The target was a DUF7352 domain-containing protein from Bacteroides, possibly a single domain of a longer chain. Its binding site was a patch of mostly hydrophobic strand residues, bordered by loops bearing acidic and other polar side chains.

Target sequence: MHKIFKYPIPADDYLEIGLPEGAQILKVDCQFDKPYLWALVDPLAPTKVRKFRLVGTGHPISEPLENLMFHGTFQLHGGSLIFHIFEIITCQETPTIELFYTRSNINN

The starting binder, a 67-residue miniprotein: QNFNKDASEMSLEEALEFLEYLYEKYREYKEEAEEGEEEGEEEAERYETLLRFARLYYRNFYLPQQQ

Here is the predicted structure of the unmutated complex.
Amino acid sequence: MHKIFKYPIPADDYLEIGLPEGAQILKVDCQFDKPYLWALVDPLAPTKVRKFRLVGTGHPISEPLENLMFHGTFQLHGGSLIFHIFEIITCQETPTIELFYTRSNINN
Amino acid sequence: QNFNKDASEMSLEEALEFLEYLYEKYREYKEEAEEGEEEGEEEAERYETLLRFARLYYRNFYLPQQQ
């Protein structure tokens, strides 16, 4: 069974938001100058942390674009502030040397 | 002119005036909320959010100007 829930977007350049596993982000918008994302979710799915990049209009994007998935734009204060939210994704599933070694080998 | 600008179009002076405006509105509604005004609490929360996002936006704006 699926439902649509909303999740607040904090004012940070880089965000971690816990969403039910498999959540599909449907819309980014504001209610009363508070930004949210709406996602189609399975309420019984376990929570997974998903990572986002929040960018204001005109600001540089230093990340490789193949690692970013655009989810939407929201406007605050009647359009005075405009932000764009991207999800940071792994562009490939090829195992890395850290994945084949233990978690203790990831601590550089 | 009453045309609005977005943050990407503001000069530094205009940005500082905008931040000051948001802070003053926040304080105004915060005082109303402390006096029990129902609308004041909602508006104070709204302007607190606006202030947080504006400060986030201009933090990145100032970094390029130092180069």
């Amino acid at each position: 069974m699926h439902k649509i829930f909303k999740y607040p977007i904090p004012a940070d350049d880089y965000l971690e938001i816990g969403l039910p596993e498999g959540a599909q982000i449907l819309k980014v918008d504001c209610q009363f100058d508070k930004p949210y994302l709406w996602a189609l979710v399975d309420p019984l799915a376990p929570t997974k942390v998903r990572k986002f990049r929040l960018v204001g209009t005109g600001h540089p994007i230093s990340e490789p674009l193949e690692n970013l998935m655009f989810h939407g734009t929201f406007q605050l204060h009647g359009g005075s502030l405009i932000f764009h939210i991207f999800e940071i994704i792994t562009c490939q599933e090829t195992p890395t040397i850290e994945l084949f070694y233990t978690r203790s080998n990831i601590n550089n | 002119q009453n045309f609005n600008k977005d943050a990407s179009e503001m000069s530094l002076e205009e940005a500082l005036e905008f931040l000051e405006y948001l802070y003053e509105k926040y304080r105004e509604y915060k005082e109303e909320a402390e006096e029990g005004e129902e609308e004041g609490e909602e508006e104070a929360e709204r302007y607190e959010t606006l202030l947080r996002f504006a400060r986030l936006y201009y933090r990145n704006f100032y970094l390029p100007q130092q180069q």

On the target, Pro35, Leu54, Phe74, Leu76, Leu81 and Phe83 formed the hydrophobic floor. Around it lay Asp13, Asp33, Lys34, the Thr57–His59 loop and the His77–Ser80 turn. The binder laid its second helix across this floor, while its first helix and N-terminal loop approached the turn. All structures and binding changes described here came from computer prediction, not from laboratory measurement. Each variant was made from the running best, initially the starting design, and compared with it.

The first variant combined K5S and E45Q. Binder Lys5 had only grazed target Ser80, whereas Glu45, in the second helix, formed a salt bridge with target Lys34. Predicted affinity decreased. Gln45 could still hydrogen-bond to the lysine, but without a complementary charge, and binder Asp6 lost its packing against target Ser80 and Ile82. Either loss may have contributed.

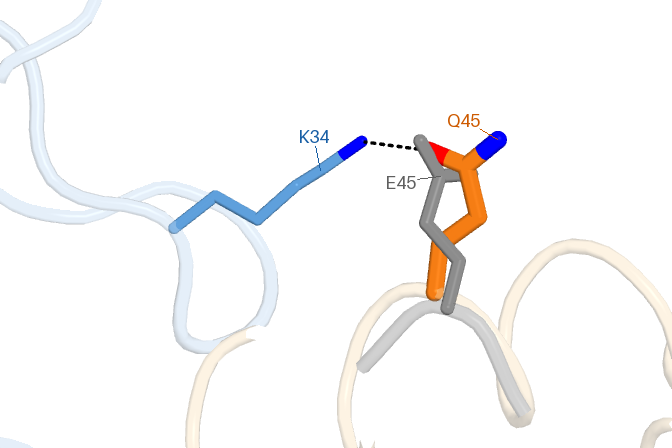
E45Q beside target Lys34, with the old side chain in gray, the new one in orange and target residues in blue. Here and below, any dashes link polar atoms that lie close in one sampled model; only those that persist from model to model count as bonds in the text.

D6P and Y57H altered both the loop and the second helix. Binder Asp6 had rested on target Ser80 and Ile82, while Tyr57 lay against Gly56, His59, Leu81 and Phe83 and hydrogen-bonded to the backbone of target Thr57. The variant was predicted to bind better and became the running best. His57 packed on and hydrogen-bonded to target His59. Pro6 made little contact, but the backbone of binder Phe3 now bonded to target Ser80, and binder Leu56 and Phe61 reached target Phe83 and Gly58, respectively. Proline may have stiffened the loop usefully, though its effect could not be separated from that of the histidine.

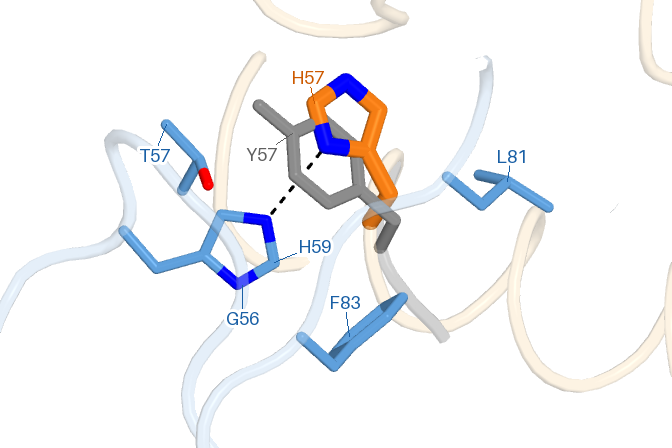
Y57H with target Gly56, Thr57, His59, Leu81 and Phe83.

P6Y and R52F placed aromatic rings at marginal positions, where binder Pro6 had brushed target Gly79 and Ser80, and Arg52 had skimmed target Ala11. The pair was computed to be unfavorable. Tyr6 packed on Gly79, while Phe52 remained as peripheral as the arginine. The modest added contact perhaps failed to repay the loss of proline's rigidity or the exposure of a hydrophobic ring.

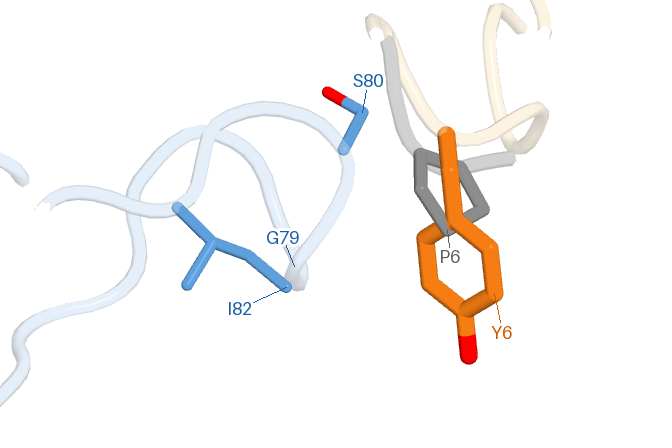
P6Y with target Gly79, Ser80 and Ile82.

F53Y and A54Y lay at the center of the interface. Binder Phe53 had been seated among target Ala11, Pro35, Leu54, Phe74, Leu76 and Phe83, and Ala54 touched target Leu81. Predicted affinity decreased sharply. Tyr53 kept that packing and hydrogen-bonded to the backbone of target Ile9, while Tyr54 bonded to target His77 and Ser80. However, the binder lost the Phe3 backbone bond and the contact of Phe18 with target Leu81. The new bonds probably did not compensate for burying a hydroxyl in a hydrophobic pocket or crowding a space that alanine had fitted.

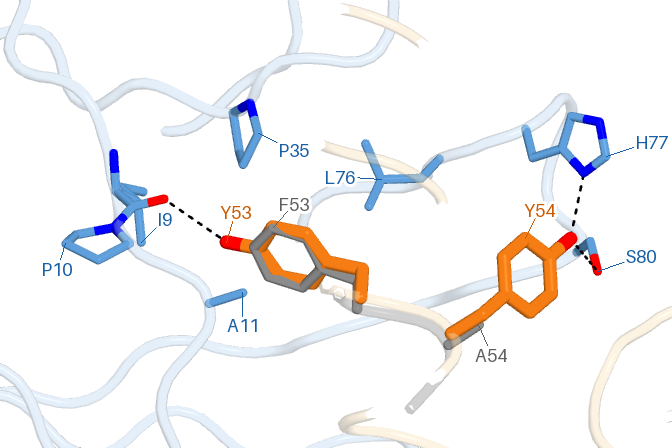
F53Y and A54Y with target Ile9, Pro10, Ala11, Pro35, Leu76, His77 and Ser80.

The next variant paired S8E, at a loop serine resting on target Thr57, with F53P, at the same pocket-filling phenylalanine. It was predicted to bind far worse, and no reliable bound arrangement emerged. There were thus no contacts to interpret, but proline would be expected both to leave the pocket largely empty and to distort the helix.

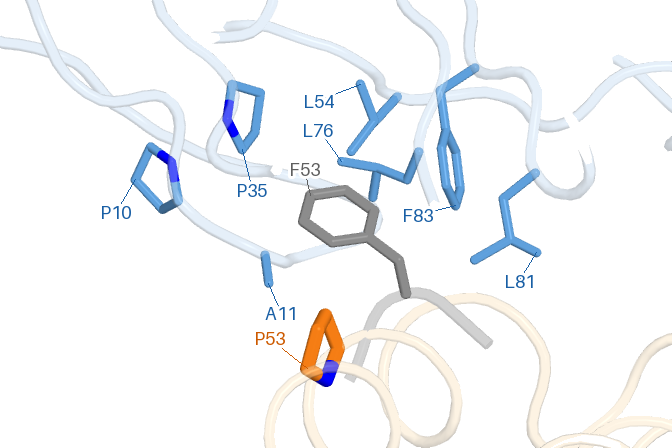
F53P with target Pro10, Ala11, Pro35, Leu54, Leu76, Leu81 and Phe83.

K5N and F61Q replaced binder Lys5, whose backbone now bonded to target Ser80, and Phe61, which covered target Gly58 and His59. Predicted affinity fell. Asn5 made no persistent contact, Gln61 retained only His59, and the hydrogen bond from binder His57 to that residue disappeared. A flat ring probably covered the exposed glycine backbone better than a flexible amide, although the loop had also loosened.

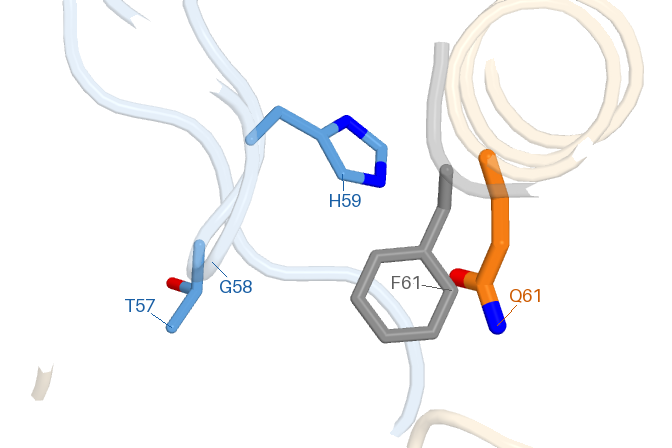
F61Q with target Thr57, Gly58 and His59.

H57N and N60I changed two binder residues that packed on target His59. His57 had also hydrogen-bonded to it, and Asn60 to target Asp13. The combination was computed to be unfavorable. Asn57 packed on target Leu81 and Phe83 and bonded to His59 through its backbone, but Ile60 made no lasting contact. Isoleucine cannot offer a side-chain hydrogen bond to a carboxylate, a plausible part of the cost.

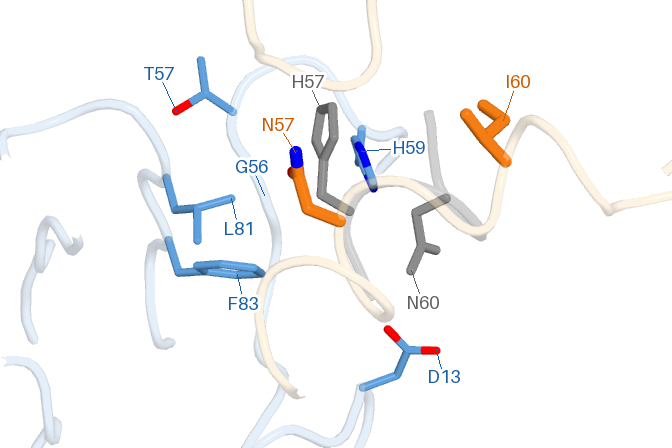
H57N and N60I with target Asp13, Gly56, Thr57, His59, Leu81 and Phe83.

K5E and P6E put adjacent negative charges in the binder's loop, where Lys5 had bonded through its backbone to target Ser80 and Pro6 had lightly touched the turn. The decrease in predicted affinity was large. Neither glutamate held a contact, binder Phe3 and Ala7 lost their backbone bonds to Ser80, and Ser8 left target Thr57. Charge repulsion and greater flexibility may together have disfavored the loop's bound shape.

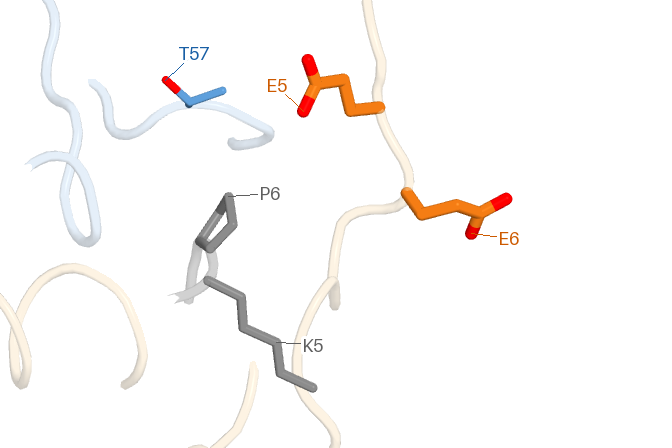
P6E and K5E with target Thr57, the old binder superimposed on the new pose.

F18M and R46E involved both helices. Binder Phe18 had packed on target His77 and Leu81, while Arg46 lay against target Phe32 and formed a salt bridge with Asp33. This variant was predicted to bind worse. Met18 barely reached Leu81, and Glu46 only brushed Phe32. Losing the ring's packing and placing a negative charge near an aspartate were both likely penalties.

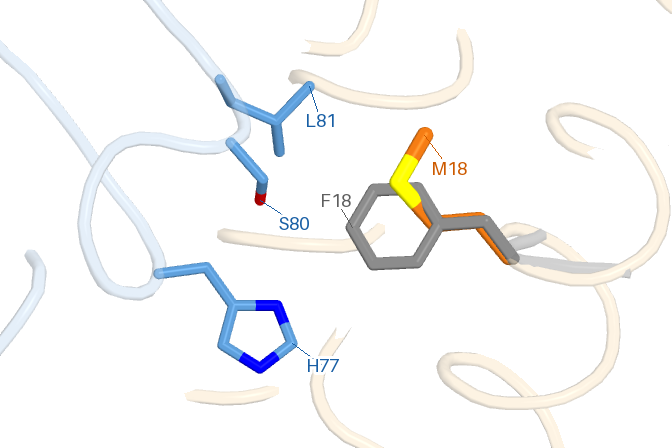
F18M with target His77, Ser80 and Leu81.

F18W and N60S enlarged the ring that lay on target His77 and Leu81 and shortened the side chain that bonded to target Asp13. They were computed to be strongly unfavorable. Ser60 preserved the asparagine's contacts. Trp18 packed on target Ser80 and Leu81 but no longer on His77, and binder Ala54 lost contact with Leu81. The indole may have fitted poorly, but these small shifts did not fully explain so large an effect.

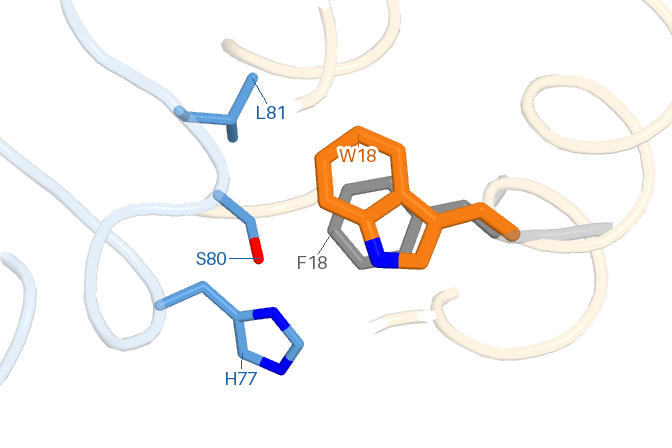
F18W with target His77, Ser80 and Leu81.

F3L was combined with H57Y, a return to the starting residue. Binder Phe3 had made a backbone bond to target Ser80, and His57 a hydrogen bond to target His59. Predicted affinity decreased. Tyr57 recovered its broad contacts, but Leu3 disengaged, binder Leu56 left target Phe83, and Asn60 stopped packing on His59. The larger ring possibly gained its contacts at the expense of its neighbors.

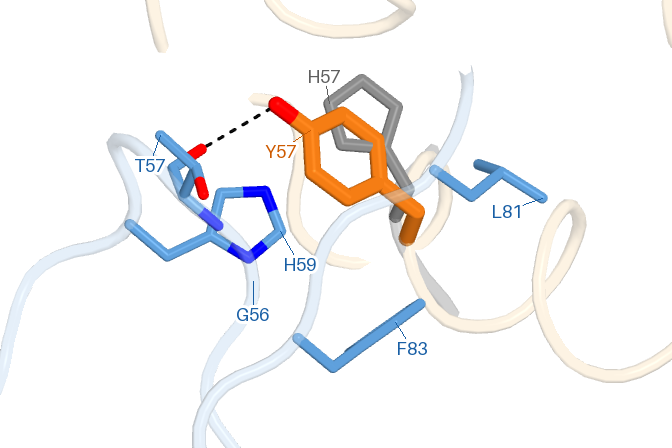
H57Y with target Gly56, Thr57, His59, Leu81 and Phe83.

H57Y, again replacing the partner of target His59, was also paired with F18T, at the ring resting on target His77 and Leu81. Here the binder was predicted to bind much worse. Tyr57 made the same contacts as before, Thr18 had no stable partner, and binder Leu50 lost target Leu76. The steeper decline suggested that threonine was too small to do the work of Phe18, although the two variants also differed at position 3.

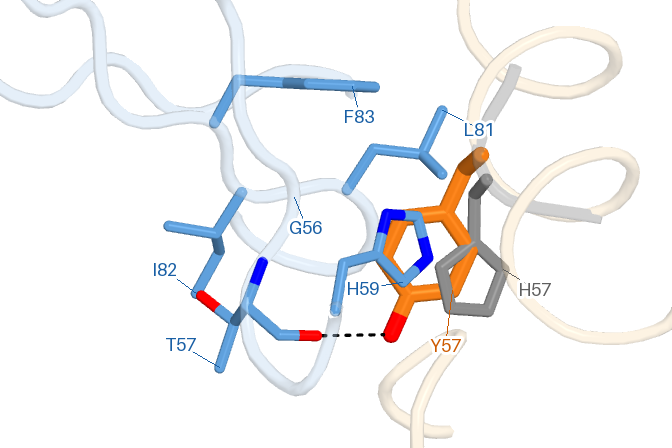
H57Y with target Gly56, Thr57, His59, Leu81, Ile82 and Phe83.

K5R and S8T were conservative replacements in the binder's loop, where the Lys5 backbone bonded to target Ser80 and Ser8 touched target Thr57. Predicted affinity increased, and the variant became the running best, retaining Pro6 and His57. Both new residues kept the old contacts, while binder His57 gained packing on target Leu81 and Ala54 lost it. The contacts offered no clear explanation, though the branched threonine may have helped to order the loop.

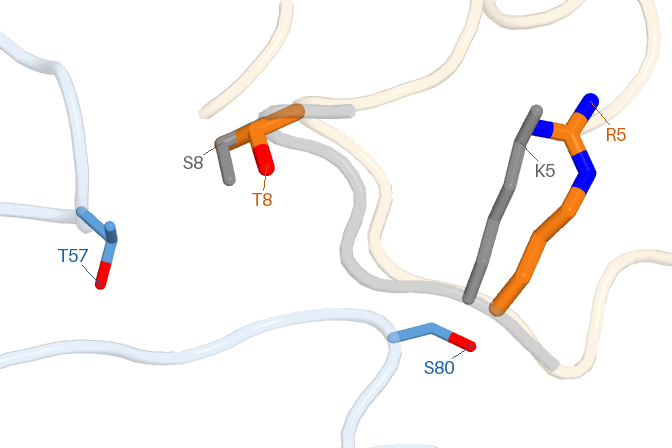
S8T and K5R with target Thr57 and Ser80.

E28Y changed a first-helix residue with no regular target contact, and the accompanying F61Y added a hydroxyl to the ring over target Gly58 and His59. Predicted affinity was essentially unchanged, and neither replacement was kept. Tyr28 stayed clear of the target, while Tyr61 packed as phenylalanine had.

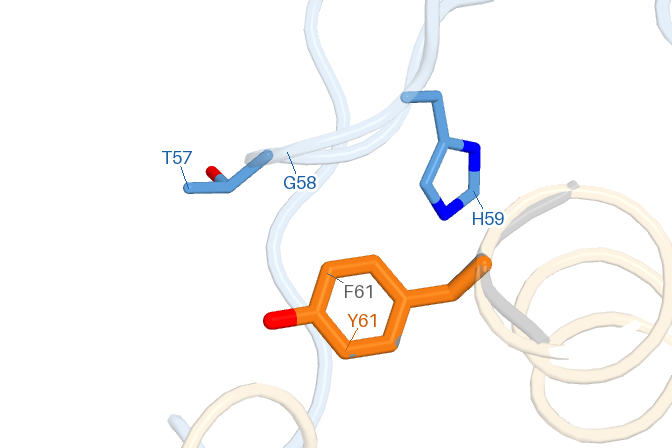
F61Y, from the variant with E28Y, beside target Thr57, Gly58 and His59.

E31A removed another first-helix charge outside the interface, again with F61Y at the ring covering target Gly58 and His59. The pair was computed to be neutral and was not adopted. Ala31 found no partner and Tyr61 kept the same contacts, suggesting that this edge of the site had room for a hydroxyl.

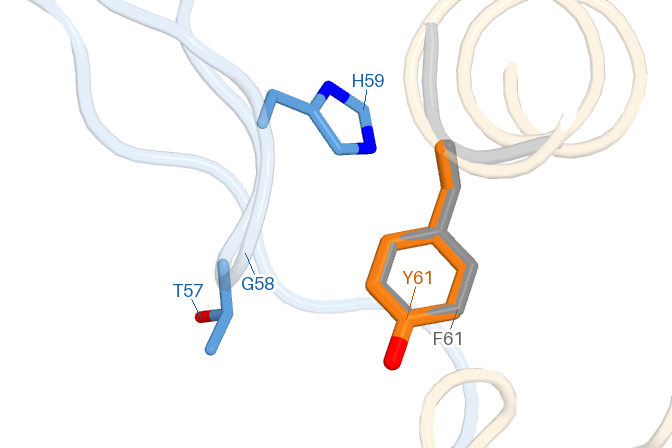
F61Y, from the variant with E31A, beside target Thr57, Gly58 and His59.

L22F and R59K replaced binder Leu22, in the first helix and without steady target contact, and Arg59, which barely reached target Asp13. Predicted affinity dropped steeply. Phe22 packed on target His77 and Lys59 formed a salt bridge with Asp13, but binder Phe3 lost its backbone bonds to His77 and Ser80, and Arg5 its bond to Ser80. The new ring may have displaced the loop from the turn.

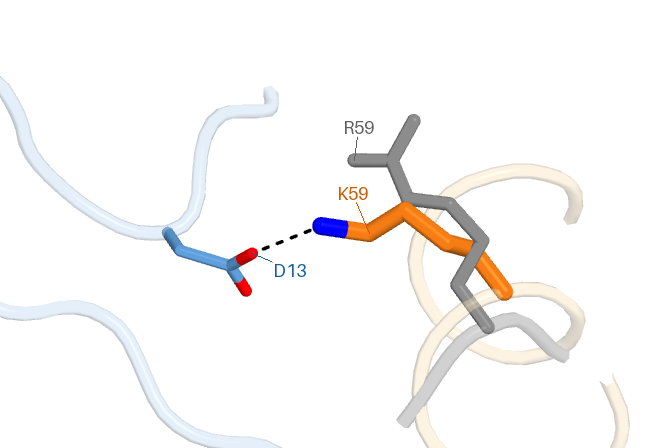
R59K with target Asp13.

A15S and L22F both altered first-helix residues that had no persistent contact with the target. This variant was predicted to bind far worse. Ser15 remained uninvolved, Phe22 again met target His77, and the same backbone bonds vanished as binder Met10 settled on target Ser80 and Leu81. The recurrence with a different partner pointed to L22F as the likely cause, although it was never tested alone.

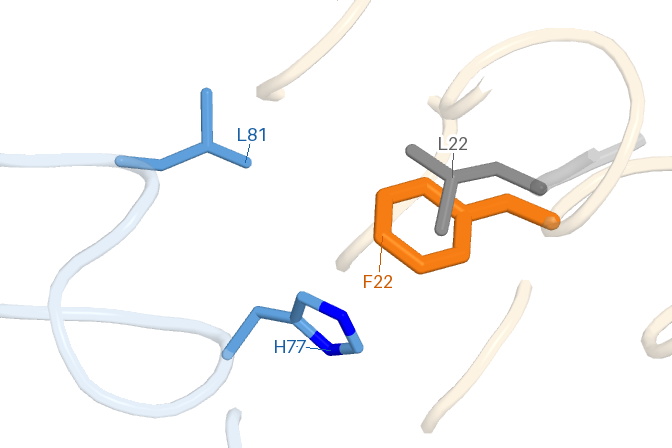
L22F with target His77 and Leu81.

F61Y, at the ring on target Gly58 and His59, was then joined by Q66L, at a non-contacting glutamine near the binder's C-terminus. Predicted affinity stayed about the same, so the running best stood. Tyr61 preserved the packing, Leu66 made no lasting contact, and binder Thr8 slipped from target Thr57 without evident cost. The two aromatic residues appeared interchangeable at position 61.

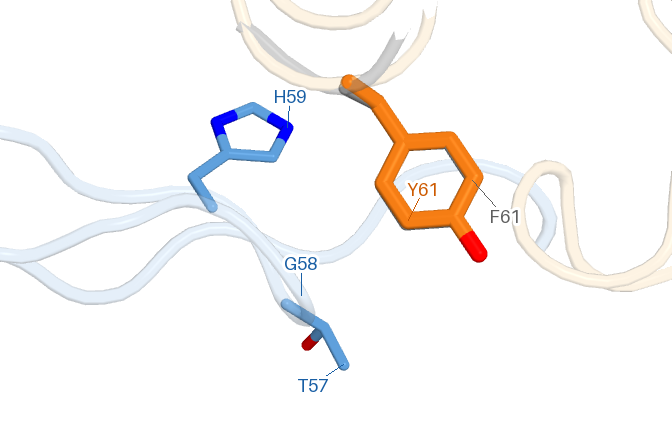
F61Y, from the variant with Q66L, beside target Thr57, Gly58 and His59.

The best design overall carried K5R, D6P, S8T and Y57H. Its interface was modelled with confidence, and it was predicted to bind far better than the starting design.

Final sequence: QNFNRPATEMSLEEALEFLEYLYEKYREYKEEAEEGEEEGEEEAERYETLLRFARLHYRNFYLPQQQ

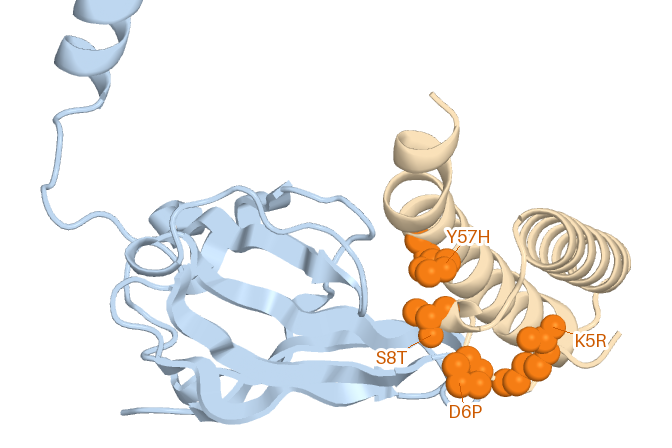
The final complex, with the target in pale blue, the binder in pale orange and the side chains that differ from the start as orange spheres.

The predictions favored a binder with Phe53 in the target's hydrophobic pocket, flanked by Leu50 and Leu56, with a small residue at position 54 and Phe18 against target His77 and Leu81. At the rim, they favored complementary charges, with binder Glu45 facing target Lys34 and Arg46 facing target Asp33. Around target His59, the preferred binder residues were His57, a phenylalanine or tyrosine at 61, and Asn60, which also bonded to target Asp13. The N-terminal loop fared best with Arg5, Pro6 and Thr8, and with the backbone of residues 3, 5 and 7 bonded to target Ser80.

Because replacements came in pairs, these preferences were inferences. The predictions argued against tyrosine or proline at binder position 53, added bulk at 22 or 54, smaller or larger substitutes for Phe18, a hydrophobic residue at 60, and adjacent glutamates in the loop. New contacts alone did not ensure higher predicted affinity, particularly when they came at the cost of the loop's hold on the target's turn.